# Fitting a helical minibinder to a yeast SIS domain

A protein surface that mixes oily side chains with hydroxyl groups and charges poses a chemical problem: a binder must shield the nonpolar atoms from water without leaving the polar ones buried and unpartnered. Here that surface belongs to the SIS domain of the putative glutamine--fructose-6-phosphate aminotransferase [isomerizing] from Saccharomyces cerevisiae, and the binder is a helical protein of 68 residues.

Target sequence: WLTELRRAKRIIMIASKASFHSCLAARPIFEELMEVPVNVELALDFVDRNCCIFRNDVCIFVSRSGETTDTINALNYCIKKEAVTIGVVNCSGSSISRFTHCGVHTNTGPEKGIATTKSYTSQYIALVMIALWMSEDLVS

Starting binder: SRAKRRLLRVLDREAERYLDAVRADYYAEQRAAGPGDRAEEAAREIERQIEELRQHLAEARRALAALL

Predicted structure:
Amino acid sequence: WLTELRRAKRIIMIASKASFHSCLAARPIFEELMEVPVNVELALDFVDRNCCIFRNDVCIFVSRSGETTDTINALNYCIKKEAVTIGVVNCSGSSISRFTHCGVHTNTGPEKGIATTKSYTSQYIALVMIALWMSEDLVS
Amino acid sequence: SRAKRRLLRVLDREAERYLDAVRADYYAEQRAAGPGDRAEEAAREIERQIEELRQHLAEARRALAALL
């Protein structure tokens, strides 16, 4: 997967709610390091628009639970289109973790309250680490 | 380096945007829960949580700066 990931010509990040904001924060960093277009999509809108998936697209799915319905639907769509998929989830064994080609687990504890504070920061850091990993041969 | 400085400026800008978005969501949920005599107390709790989030973002920034 690494060779295909490093040849990506576009990154598509797909998420909902607070995870969508993590993707927005990570987008400029991915653009800088990868030097490719980066799209951030709300999972529901992504499926509804029947978005085109091109060769060398890499799709990144961000979900704390790994069971967000809209995000799973978008993942299934991208798998049917044979895109390379990356998961960023807190829960190992979740649907998104099991069905993506590769991924990162954030390993945050239970989160309470109105906002998902620790999930946002962990997802943001994980996305930056993925960008650094994918761009290592391009930037070093 | 130049890339590191640029990325850190981006991090600072996006952190402020996220804080603004979370604050807006908190107040919208407070209004949806209905008016009450405790509106000032709810607002103070929201701002306390925003300040805690700001501190976590500052920690994440320092960690990323050391990584980059």
């Amino acid at each position: 997967w690494l060779t295909e990931l490093r040849r990506a010509k576009r990154i598509i990040m797909i998420a909902s709610k607070a995870s969508f904001h993590s993707c927005l924060a990570a987008r400029p960093i991915f653009e800088e390091l990868m030097e490719v277009p980066v799209n951030v999509e709300l999972a529901l809108d992504f499926v509804d628009r029947n978005c085109c998936i091109f060769r060398n697209d890499v799709c990144i799915f961000v979900s704390r639970s790994g069971e967000t319905t809209d995000t799973i639907n978008a993942l299934n769509y991208c798998i049917k289109k044979e895109a390379v998929t990356i998961g960023v989830v807190n829960c190992s064994g979740s649907s998104i973790s099991r069905f993506t080609h590769c991924g990162v687990h954030t390993n945050t504890g239970p989160e309470k309250g109105i906002a998902t504070t620790k999930s946002y920061t962990s997802q943001y850091i994980a996305l930056v680490m993925i960008a650094l990993w994918m761009s290592e041969d391009l930037v070093s | 380096s130049r890339a590191k400085r640029r990325l850190l400026r981006v991090l600072d800008r996006e952190a402020e945007r996220y804080l603004d978005a979370v604050r807006a969501d908190y107040y919208a949920e407070q209004r949806a829960a209905g008016p009450g005599d405790r509106a000032e107390e709810a607002a103070r709790e929201i701002e306390r949580q925003i300040e805690e989030l700001r501190q976590h973002l500052a920690e994440a920034r320092r960690a990323l700066a050391a990584l980059l």

All structures and binding outcomes here are computed predictions, and none comes from an assay. Each variant is made from, and compared with, the best design so far, called the working design. Target residues are labeled as such, and all others belong to the binder.

## 1. R6N/Y26E/L64I

For the R6N/Y26E/L64I variant, predicted binding stays as poor as at the start. The first helix loses a positive charge and trades an aromatic ring for an acid, while the second exchanges leucine for its isomer. Neither sequence can be placed reliably on the target, so there are no contacts to interpret. The starting binder remains the working design.

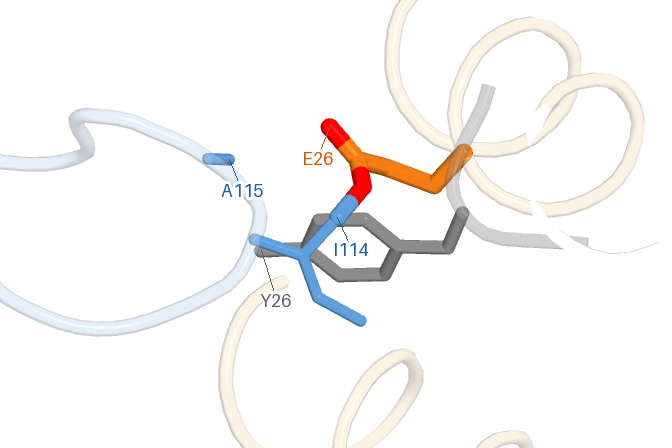
Y26E is shown near target Ile114 and Ala115, with the old side chain gray, the new one orange and target residues blue. Only one of the repeated predictions is pictured each time, with dashes for its possible hydrogen bonds; a bond that most other predictions lack is treated as absent in the text.

## 2. L11Y/A63V

What is modeled in this case is L11Y/A63V, and it appears to enhance binding. The binder now takes a defined position, with Tyr11 against target Tyr124 and Val63 against target Ile125. Both replacements enlarge a side chain, plausibly giving each helix more nonpolar surface to bury, though their contributions cannot be separated. Both enter the working design.

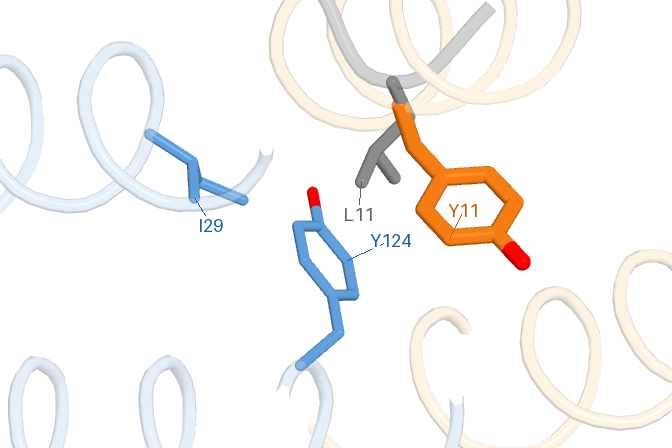
L11Y is shown with target Ile29 and Tyr124.

## 3. A60G

Under A60G, the predicted affinity probably moves downward. The methyl group of Ala60 rests on target Thr121 and Ile125, and without it the binder's placement becomes uncertain. Glycine removes that packing and favors a helix less than alanine does, costs that this particular design may be unable to absorb. The working design keeps Ala60.

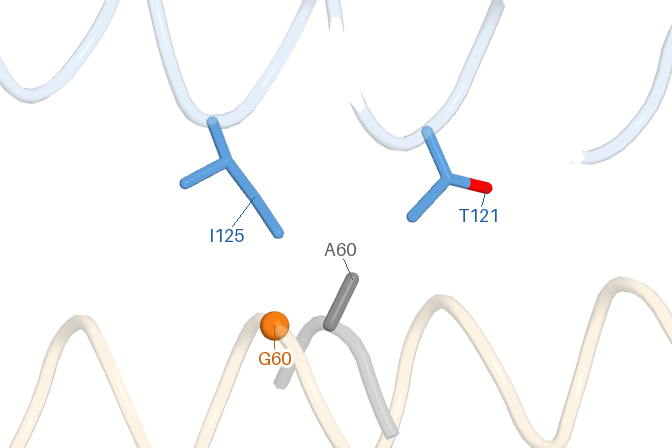
A60G is shown with target Thr121 and Ile125.

## 4. R13W/L53Y

For the R13W/L53Y variant, predicted binding persists about unchanged. Arg13 only grazes target Pro28, and tryptophan finds no lasting partner. Tyr53 keeps leucine's contact with target Thr117, adds target Ile114, and hydrogen-bonds to the target backbone at Lys112 and Ile114. Other contacts come and go, and losses such as Val63 leaving target Ile125 may cancel the gains. Neither replacement is kept.

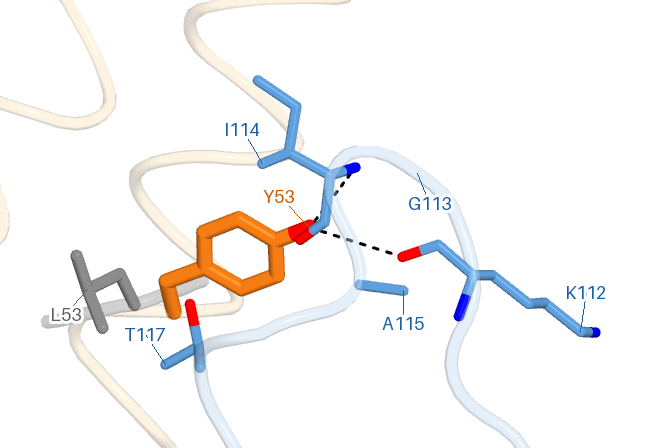
L53Y is shown with target Lys112, Ile114 and Thr117.

## 5. Y18L

Here the model carries Y18L, and it appears to enhance binding greatly. Tyr18, on the first helix, lies against target Tyr120, whereas Leu18 settles among target His21, Thr121 and Tyr124.

The whole binder shifts. Val10 reaches target Ile29, and Tyr11 gains contact with target Val128 and a backbone hydrogen bond to target Tyr124. Some contacts disappear, including that of Ala60 with target Thr121. The likely explanation is that compact leucine fits a recess that tyrosine cannot, letting the helix seat better. Leu18 joins the working design.

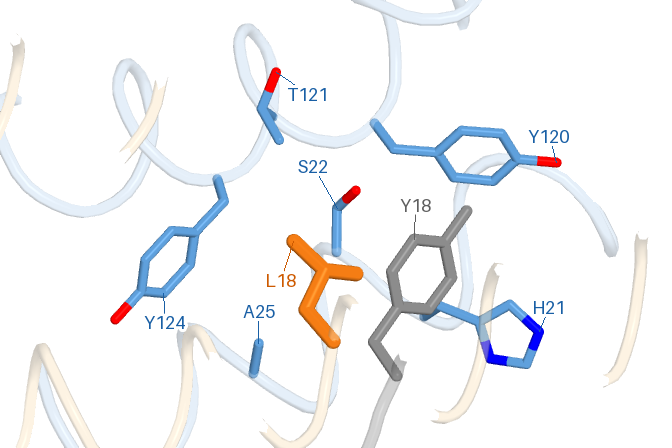
Y18L is shown with target His21, Tyr120, Thr121 and Tyr124.

## 6. E14Y

Under E14Y, the computed affinity hardly moves. Glu14 lies along target Ala25, Pro28 and Tyr124, a reminder that charged side chains also have carbon atoms to pack. Tyrosine keeps the alanine and proline contacts but loses target Tyr124, while elsewhere Tyr26 gains a hydrogen bond to target Thr117. The exchange seems even, and Glu14 stays.

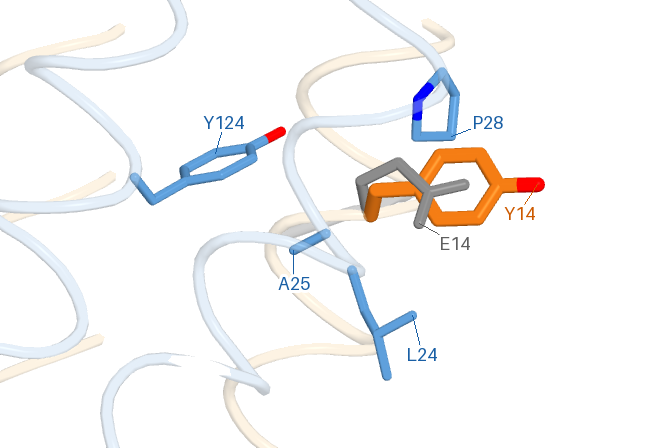
E14Y is shown with target Ala25, Pro28 and Tyr124.

## 7. D25N/Q49I/L64I

For the D25N/Q49I/L64I variant, binding is expected to remain much the same. Asn25 gives up the hydrogen bond that Asp25 makes to target His21. Ile49 trades glutamine's hydrogen bond to target Thr117 for packing against target Ile114 and Thr117. Ile64 still meets target Val128 but, unlike leucine, misses target Leu132. New nonpolar contact may offset these losses, and the working design is unchanged.

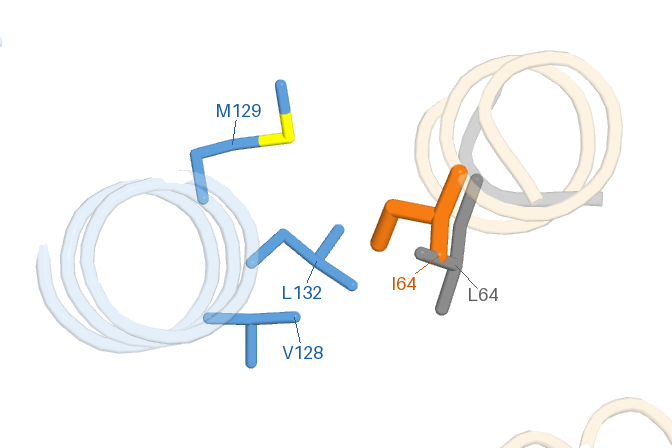
L64I is shown with target Val128, Met129 and Leu132.

## 8. V10I/E14Q/R38N

What is modeled next is V10I/E14Q/R38N, and it appears to leave binding essentially unaffected. Ile10 keeps valine's contacts with target Pro28 and Ile29 and extends to target Glu32. Gln14 has the same neighbors as Glu14, suggesting that the charge matters little, and loop position 38 engages the target in neither form. Elsewhere Asp25 gains a hydrogen bond to target Tyr120 as Gln49 loses its bond to target Thr117. The set is not adopted.

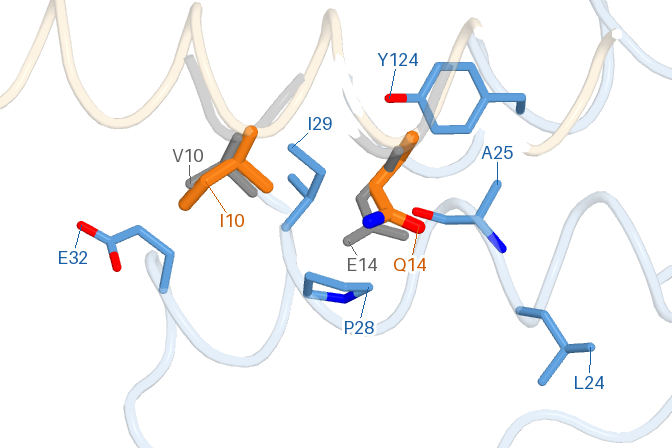
E14Q and V10I are shown with target Pro28, Ile29, Glu32 and Tyr124.

## 9. V22I/H56N

Under V22I/H56N, the modeled affinity moves downward. His56, on the second helix, covers target Thr121, Ser122 and Ile125 and hydrogen-bonds to that threonine, whereas the shorter Asn56 only brushes the isoleucine. Ile22 adds target Thr117 to valine's contact with target Tyr120, but Ala21 and Asp25 come away from target His21. A new salt bridge from Glu52 to target Lys118 apparently cannot compensate. Either replacement could be responsible, and both are dropped.

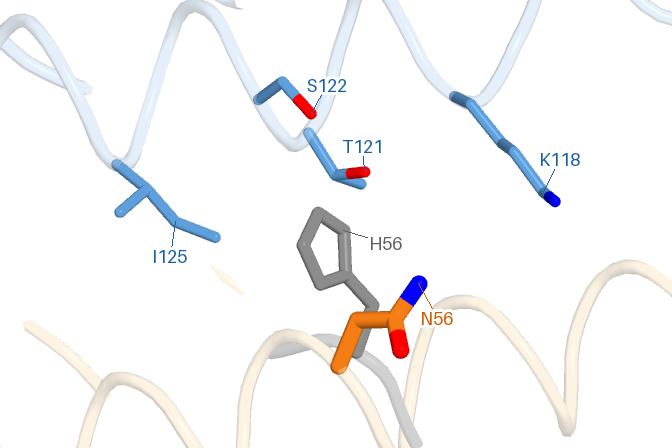
H56N is shown with target Lys118, Thr121, Ser122 and Ile125.

## 10. V10F/L18S/A60V

For the V10F/L18S/A60V variant, predicted binding deteriorates sharply, and no dependable placement remains. Small, polar serine would poorly fill the space among target His21, Thr121 and Tyr124. Phe10 might also crowd target Pro28 and Ile29, as Val60 might target Ile125. The effect of Y18L makes position 18 a strong suspect, although this variant does not isolate it. The working design stands.

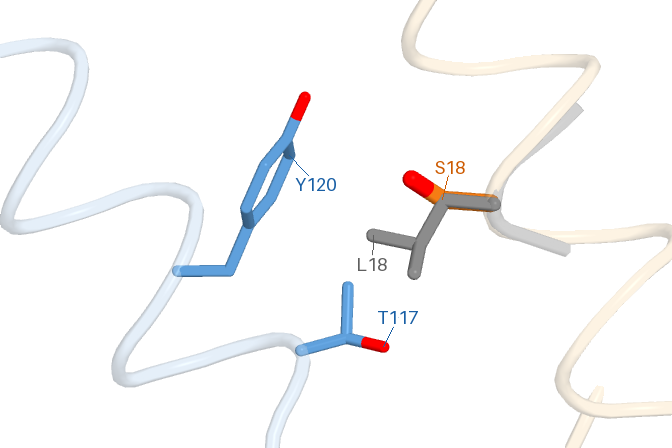
L18S is shown near target Thr117 and Tyr120, with the old binder laid onto the new pose.

## 11. V10I/L53G/A60G

This model carries V10I/L53G/A60G, and it appears to enhance binding. Ile10 again extends to target Glu32. Gly53 surrenders most of leucine's packing against target Thr117, Lys118 and Thr121, and Gly60 only skims target Ile125 and Met129. Meanwhile Tyr26 and Gln49 gain hydrogen bonds with target Thr117.

Removing bulk may let those polar groups approach more closely, but no single replacement can take the credit. A60G alone was probably harmful in an earlier design, so its effect may depend on its surroundings or be outweighed here. All three replacements are carried forward.

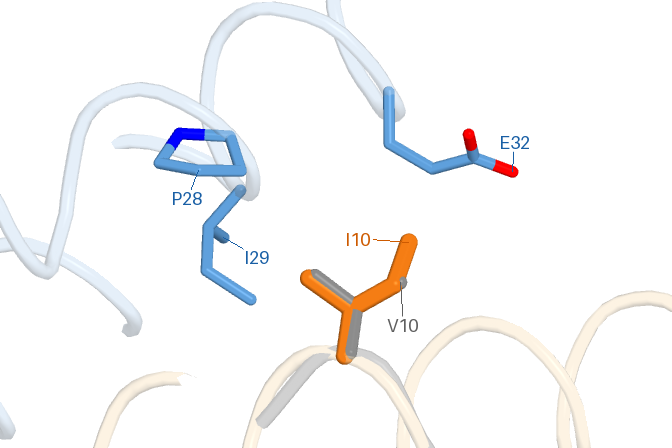
V10I is shown with target Pro28, Ile29 and Glu32.

## 12. I10F/R13Y

Under I10F/R13Y, the predicted affinity falls. Phe10 retains target Glu32 but loses isoleucine's contacts with target Pro28 and Ile29, and nearby Arg6 and Leu7 also lose packing. Tyr13, like tryptophan before it, has no consistent partner. Since position 13 seems peripheral, a poorly fitting ring at position 10 is the likelier cause. Neither replacement is kept.

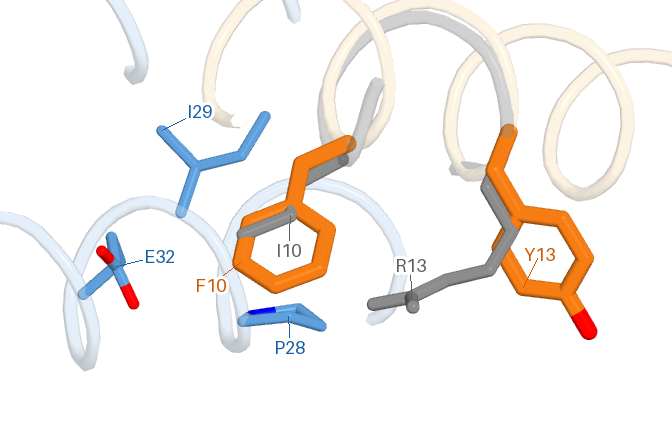
I10F and R13Y are shown with target Pro28, Ile29 and Glu32.

## 13. L7N/Y11W/H56M

For the L7N/Y11W/H56M variant, binding is predicted to deteriorate. Leu7 sits against target Ile29, Glu32 and Leu33, which polar Asn7 scarcely reaches. Trp11 preserves tyrosine's contacts and adds target Ile125. Met56 packs where histidine does but loses the hydrogen bond to target Thr121. The losses at positions 7 and 56 offer the most plausible explanation, and the variant is set aside.

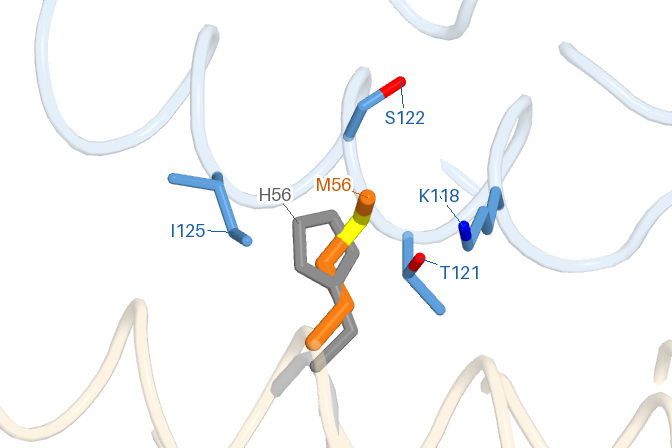
H56M is shown with target Lys118, Thr121, Ser122 and Ile125.

## 14. A15G/H56N

What is modeled here is A15G/H56N, and it appears to leave binding about as it was. Position 15 only grazes target Tyr124 with either residue. Asn56 covers less surface than histidine, but this time it hydrogen-bonds to target Thr121 and Ser122. Together with variants 9 and 13, this suggests that hydrogen bonding at position 56 matters more than the ring itself. Ala15 and His56 stay.

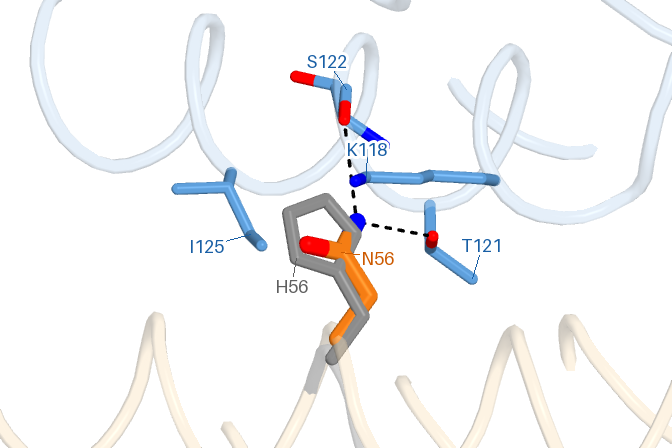
H56N is shown beside target Lys118, Thr121, Ser122 and Ile125.

## 15. L18F/L57H

Under L18F/L57H, the computed affinity drops steeply. Phe18 keeps target His21 and Tyr124 and spreads onto target Ser22, Ala25 and Tyr120, but loses target Thr121. Val22, Asp25 and Gln49 also lose contacts, as though the ring were propping the interface open. His57 keeps leucine's neighbors, target Thr121, Tyr124 and Ile125, but puts a polar ring in largely nonpolar surroundings. Either effect could dominate, and neither replacement is adopted.

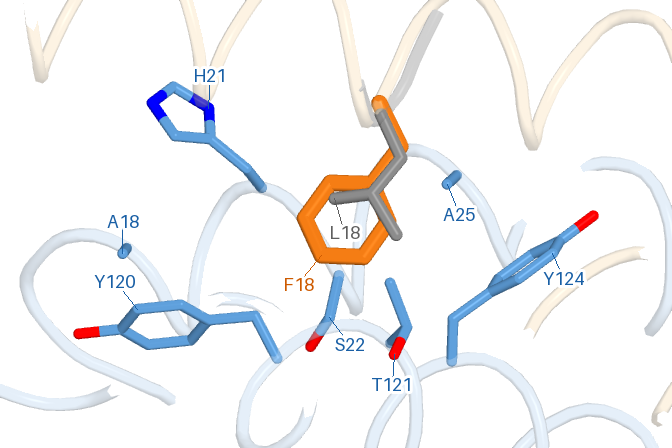
L18F is shown with target His21, Ser22, Ala25, Tyr120, Thr121 and Tyr124.

## The resulting design

The best design overall is variant 11, which differs from the start by V10I/L11Y/Y18L/L53G/A60G/A63V and is predicted to bind far better.

Final sequence: SRAKRRLLRIYDREAERLLDAVRADYYAEQRAAGPGDRAEEAAREIERQIEEGRQHLAEGRRVLAALL

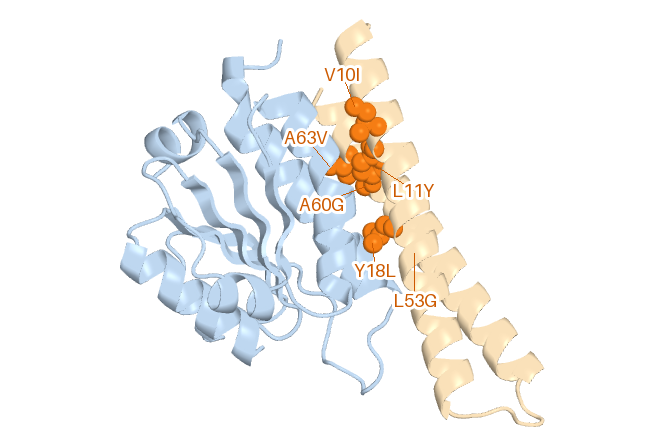
The final complex is shown with the target pale blue, the binder pale orange and the side chains that differ from the start as orange spheres.

## What this target wants

The predictions favor nonpolar side chains of carefully matched size. The clearest case is Leu18, seated among target His21, Thr121 and Tyr124. On the same helix, aliphatic Leu7 and Ile10 cover the area around target Ile29, and aromatic Tyr11 meets target Tyr124 and Val128. On the second helix, Leu57, Val63, Leu64 and Leu67 follow the target's nonpolar strip from Tyr124 to Leu132.

The favored design also supplies polar partners: His56 for target Thr121, Tyr26 and Gln49 for target Thr117, Asp25 for target His21, and Arg6 for a salt bridge with target Glu32. Positions 13 and 14 appear tolerant, while the glycines at 53 and 60 are supported only together and alongside Ile10.

The predictions disfavor variants with an aromatic ring or serine at 18, phenylalanine at 10, polar residues at 7 or 57, or no hydrogen bond from 56, although most of that evidence comes from combined replacements. On this surface, a side chain that fits appears to be worth more than one that simply touches more residues.